# Fitting a nanobody to an ABM domain-containing protein

This site on an ABM domain-containing protein from Actinomycetes poses a problem of mixed chemistry. Its helices and strands put greasy side chains beside charged ones, so a binder must cover nonpolar surface without stranding charges away from water.

Target sequence: MLLVCGFTVPDAETAEFTAQANRSIELLTAQQGCQRALLGHSADEPTQWVLTVEFASVVAYRRAMSPFDVREHVIPFLSRGEAAAYEVVADATDGHVQQHTSVIATDAATVRPSDASGPATPRP

Starting nanobody: QLQLVESGGGLVQAGGSLRLSCTASGSIYLMGWFRQGPGKEREFVAYIFLDDDDTYYADSVKGRFTISRDNAKNTLYLQMNSLKSEDTAVYYCAATIGEFPAFFVWGKGTRVTVSS

Every structure and outcome here is computed, not measured, and reflects how a predictive model rates each variant's interface. Nanobody residues are numbered sequentially, not by an antibody scheme. Each round makes substitutions in the binder and is compared with the best design so far, called the reference.

## The target's helical face

Round 1. The starting design has no reliable pose, so binder F49 has no assignable contacts. What does F49→W do?

Result: Predicted binding is stronger, and this variant becomes the reference. W49 lies against target M65, S66, R71 and I75, where its larger ring probably provides a broad anchor.

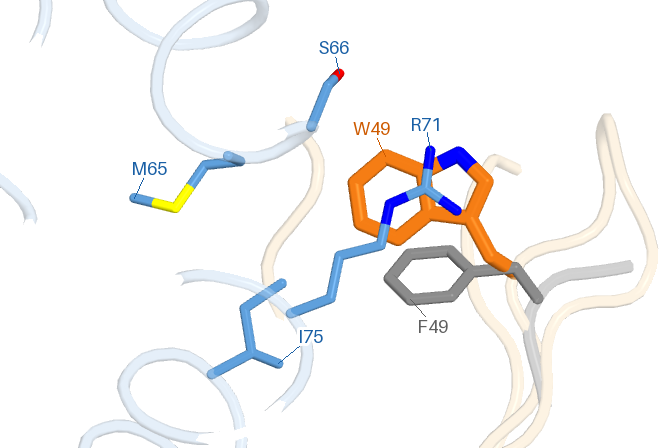
F49→W beside target M65, S66, R71 and I75, with the old side chain gray, the new one orange and target residues blue. These views use one predicted model apiece and draw its polar contacts as dashes; the text follows the consensus of the predictions, so the two can differ.

Round 2. Binder L30 rests on target I75. How does L30→I fare?

Result: Predicted affinity rises, and I30 is carried forward. It only grazes target I75, and binder W49 loses its contact with target S66, so the contacts do not explain the gain.

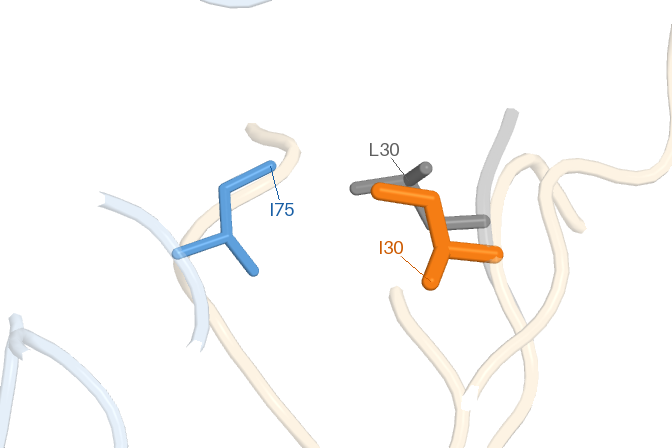
L30→I next to target I75.

Round 3. Binder W49 now covers target M65, R71 and I75. What follows from the reversal W49→F?

Result: Predicted binding is far weaker, with no dependable pose, so W49 stays. At this stage the interface seems to need the larger ring.

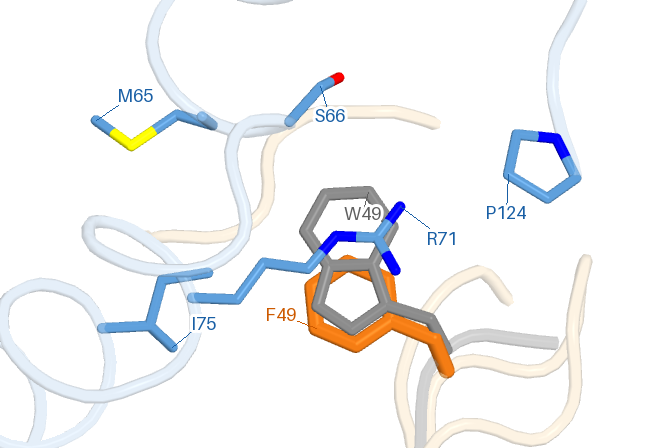
W49→F with target M65, S66, R71 and I75.

## The binder's CDR3 loop and the sheet beside it

Round 4. In CDR3, the binder's third variable loop, G98 has no steady contact, E99 forms a salt bridge with target R62, and F100 lies against target M1, Y61 and A85. What does G98→P/E99→D/F100→N do?

Result: The variant comes out far behind in the prediction and is dropped. P98 and D99 only brush the target, N100 packs against target Y61 alone, and binder W49 regains target S66. Losing the salt bridge and the aromatic ring may both matter in this setting.

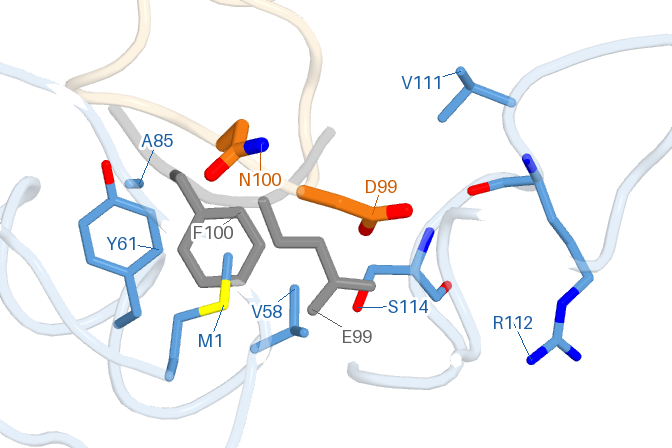
E99→D/F100→N near target M1, V58, Y61 and A85, with the old binder laid onto the new pose.

Round 5. Binder Y56 leans on target R71 and E72. How does Y56→W compare?

Result: Predicted affinity falls sharply, and Y56 remains. No reliable pose emerges, perhaps because the bulkier ring does not fit here.

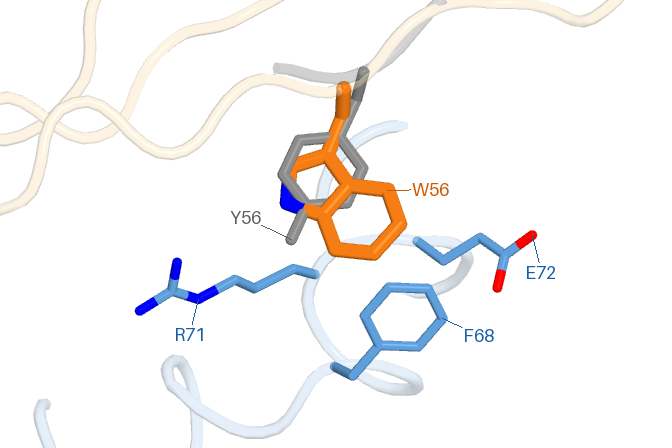
Y56→W beside target F68, R71 and E72.

Round 6. With binder Y56 on target R71 and E72, and binder F104 on target I75, what comes of Y56→T/F104→W?

Result: The design is predicted to bind much worse and is set aside. T56 merely skims target R71, E72 and P76, as W104 does target I75 and S79. Packing loosens at both positions, so neither can be singled out.

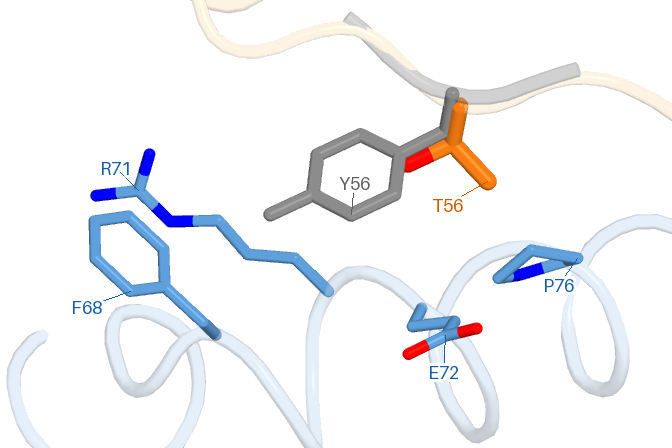
Y56→T with target F68, R71, E72 and P76.

Round 7. Binder F100 contacts target M1, Y61 and A85. What is the effect of F100→G?

Result: Predicted affinity is much lower, so F100 stays. G100 has no lasting contact and the pose shifts: binder P101 meets target I75, which binder F104 leaves, and binder A102 moves onto target A83 and A84. The ring may have been holding the loop in place.

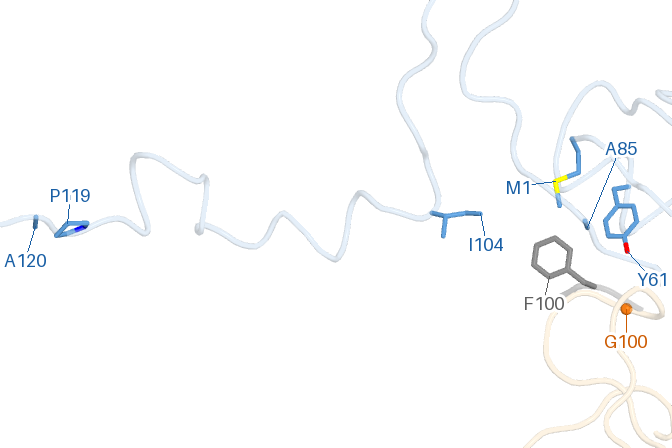
F100→G near target M1, Y61 and A85.

Round 8. Binder W49 spans target M65, R71 and I75. What happens with W49→E?

Result: Predicted binding is far weaker, no pose can be trusted, and the reference stands. Glutamate could in principle pair with target R71, but it probably cannot replace a ring against nonpolar neighbours.

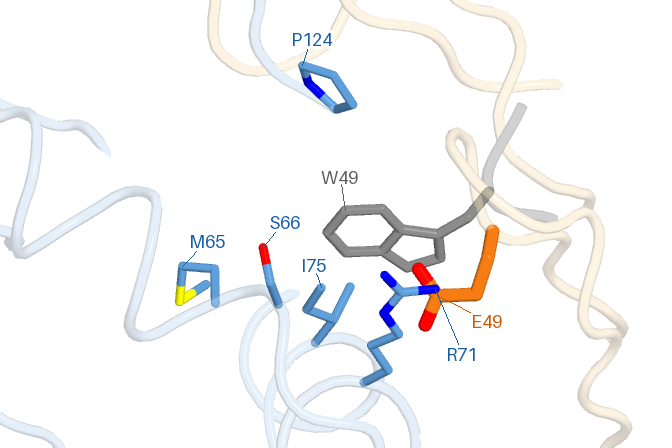
W49→E near target M65, R71 and I75, with the variant laid onto the earlier design's pose.

Round 9. Binder F100 still sits against target M1, Y61 and A85. How does F100→N fare alone?

Result: Predicted affinity falls steeply, and the substitution is not kept. N100 hydrogen-bonds to target Y61, but the pose shifts and binder D54 comes off target F68. In this reference, the polar bond apparently cannot make up for the lost packing.

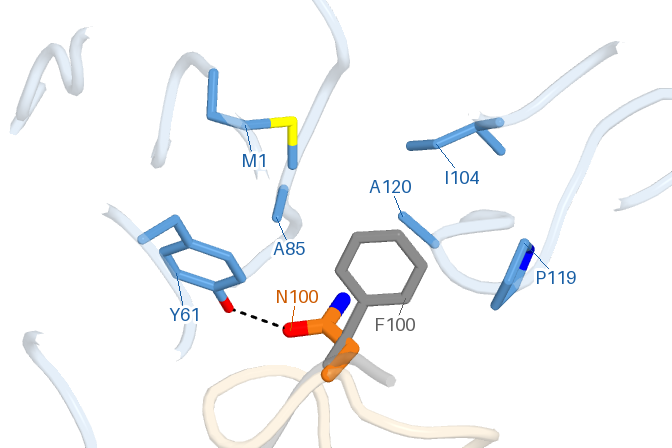
F100→N beside target M1, Y61 and A85.

## The target strand from A83 to A85

Round 10. Binder W49 covers target M65, R71 and I75, binder G98 has no steady partner, and binder F103 grazes target A83. What does W49→F/G98→P/F103→V do?

Result: It comes out ahead in the prediction and becomes the reference. V103 settles on target A83 and A84, F49 keeps only target R71, and P98 brushes target R62 and P113. Elsewhere, binder Y29 hydrogen-bonds to the target's M65 backbone, binder I30 packs against target I75, and binder E41 pairs with target R80. Since W49→F alone does badly in round 3, the other substitutions presumably compensate, through a closer fit at the strand, a stiffer loop or both.

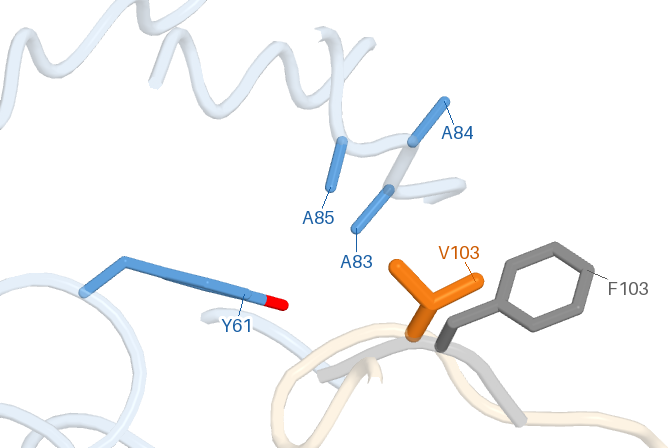
F103→V with target Y61, A83, A84 and A85.

Round 11. Binder P98 brushes target R62 and P113, binder F100 rests on target A85, and binder V103 on target A83 and A84. How does P98→Y/F100→W/V103→L compare?

Result: Predicted binding is much weaker, and none is retained. Y98 skims target R62, W100 adds target M1 and Y61, and L103 adds target A85. However, binder Y29 trades the target's M65 backbone for S66, binder E41 leaves target P10, and binder Y47 loses its hydrogen bond to the target's E72 backbone. Extra bulk may win local contact while disturbing the wider fit.

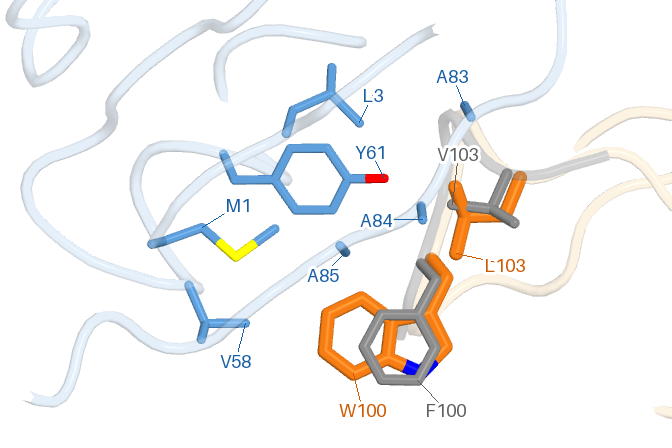
F100→W/V103→L among target M1, Y61, A83, A84 and A85.

## The target's arginines and their surroundings

Round 12. Binder D54 lies against target F68 and R71, forming a salt bridge with the latter. What follows from D54→G?

Result: Predicted affinity is far lower, so D54 stays. G54 makes no steady contact, and although binder Y29 gains a hydrogen bond to target R71, binder Y47 loses its bond to target E72. The acid's charge and packing probably both help seat this region.

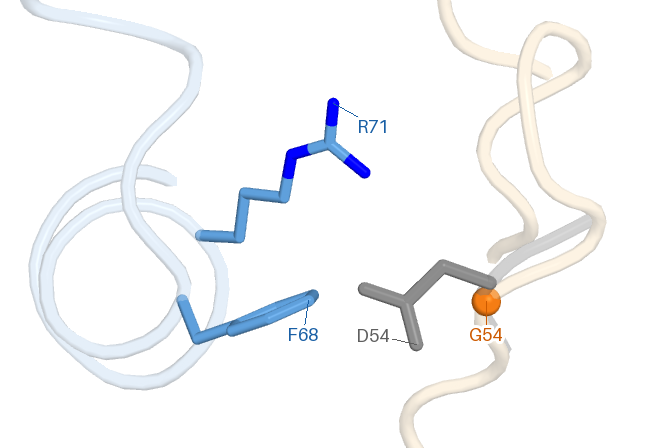
D54→G beside target F68 and R71.

Round 13. Binder E99 now makes a backbone hydrogen bond to target R62, and binder F100 touches target A85. What does E99→D/F100→N do?

Result: The variant is predicted to bind better and becomes the reference. D99 keeps the backbone bond and adds packing and a salt bridge with target R62, while N100 hydrogen-bonds to target Y61. This design differs from round 4's only in having F49 and V103, which suggests that those surroundings let the polar pair fit.

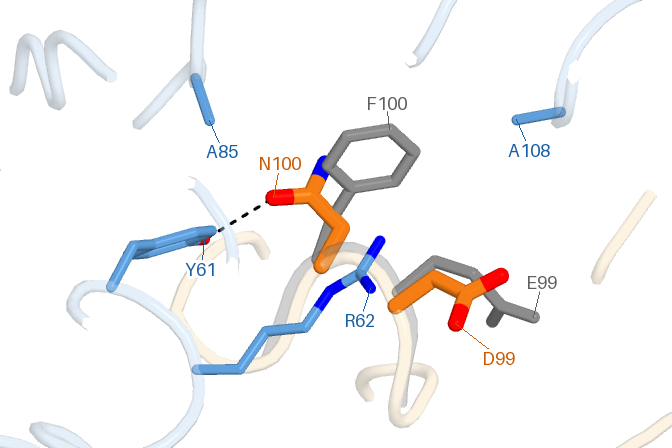
E99→D/F100→N with target Y61, R62 and A85.

Round 14. Binder A102 nestles against target L3, Y61 and M65, and its backbone hydrogen-bonds to that tyrosine. How does A102→G fare?

Result: Predicted affinity is essentially unchanged, and the reference keeps A102. G102 loses the packing but preserves the hydrogen bond, so the methyl group seems to add little.

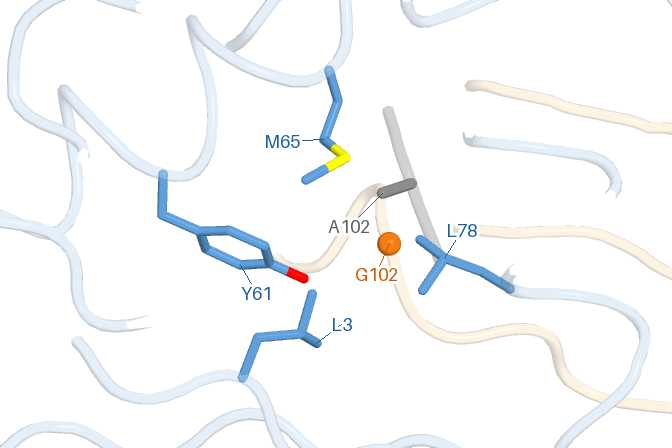
A102→G among target L3, Y61, M65 and L78.

Round 15. Binder D52 forms a salt bridge with target R71. What comes of D52→F?

Result: Predicted binding is far weaker, so D52 remains. F52 lies on target S66 and R71, and binder F49 and Y56 gain packing. Yet the salt bridges from binder D51 and D52 both vanish, as does binder D54's packing against target F68 and R71. The ring probably disrupts the acidic cluster around the arginine.

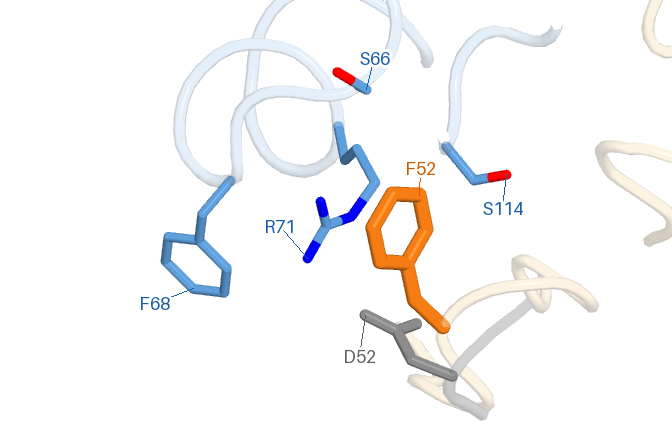
D52→F near target S66, F68 and R71.

Round 16. Binder D54 engages target F68 and R71, while binder P101 sits on target Y61, R62 and M65. What is the effect of D54→Y/P101→Q?

Result: Predicted affinity falls sharply, and neither is kept. Y54 retains only target F68, Q101 loses target Y61, and binder Y47's bond to target E72 breaks. The missing salt bridge echoes round 12, though losing the proline may also contribute.

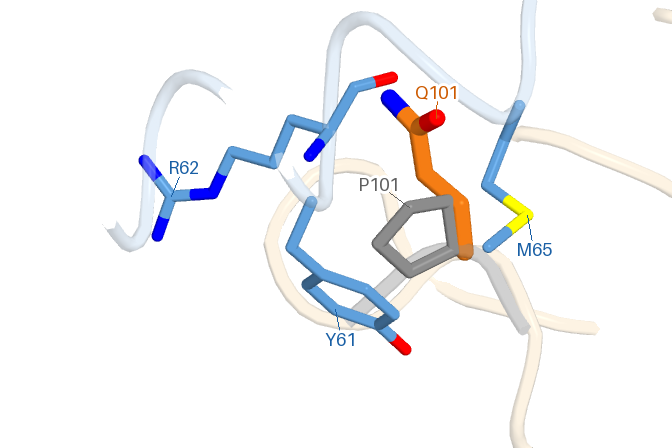
P101→Q beside target Y61, R62 and M65.

Round 17. Binder P98 lightly touches target R62, and binder V103 fits against target A83 and A84. How does P98→N/V103→Y compare?

Result: It comes out far behind in the prediction, leaving the reference unchanged. N98 still brushes target R62, but Y103 only skims target Y61, A83 and A84. Binder R42 and Y47 lose bonds to the target backbone at S79 and E72, and binder D54 stops packing against target R71. A bulky ring at the strand or a looser loop could be responsible.

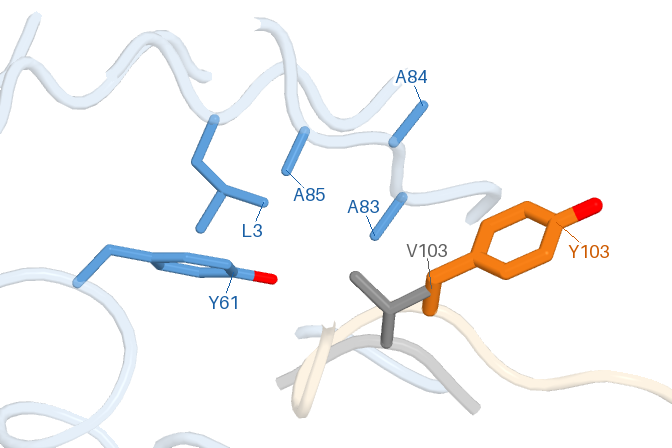
V103→Y with target Y61, A83, A84 and A85.

Round 18. Binder Y29 rests on target M65 and hydrogen-bonds to its backbone, while binder D54 holds target F68 and R71. What does Y29→F/D54→G do?

Result: The design is predicted to bind much worse and is dropped. F29 keeps the packing without the hydrogen bond, G54 has no steady partner, and binder Y47 again loses its bond to target E72. Because D54→G is so costly alone, the value of Y29's hydroxyl remains uncertain.

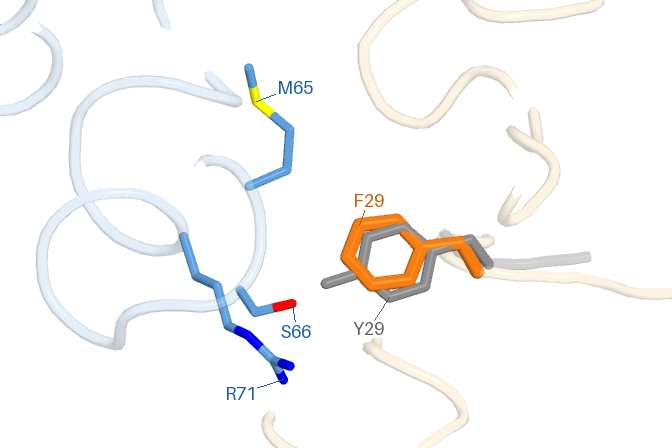
Y29→F near target M65, S66 and R71.

## The whole interface

The best design is that of round 13, which differs from the start by L30→I/G98→P/E99→D/F100→N/F103→V. Its predicted binding is far stronger than the starting nanobody's, and its interface is modelled with confidence.

Final sequence: QLQLVESGGGLVQAGGSLRLSCTASGSIYIMGWFRQGPGKEREFVAYIFLDDDDTYYADSVKGRFTISRDNAKNTLYLQMNSLKSEDTAVYYCAATIPDNPAVFVWGKGTRVTVSS

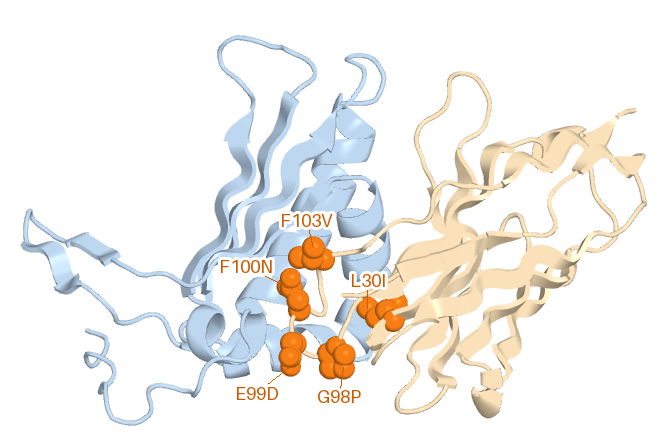
The final complex, with the target pale blue, the binder pale orange and side chains that differ from the start as orange spheres.

On the helical face, the predictions favor short acids at binder positions 51, 52 and 54 around target R71, flanked by Y56 and an aromatic ring at 49. Binder Y29, R42 and Y47 hydrogen-bond to the target backbone, and losing the Y47 bond repeatedly accompanies weaker predicted binding. Nonpolar binder I30 and F104 cover target I75.

In CDR3, they favor a compact combination: prolines at 98 and 101, aspartate at 99 facing target R62, asparagine at 100 facing target Y61, a small residue at 102, and valine at 103 against target A83 and A84. The polar pair at 99 and 100 is favored only in the design that already has F49, P98 and V103; earlier, phenylalanine is preferred at 100.

The predictions argue against removing the acids near target R71, putting an acid at binder position 49, replacing binder Y56 or loading CDR3 with larger side chains, even when those add local contacts.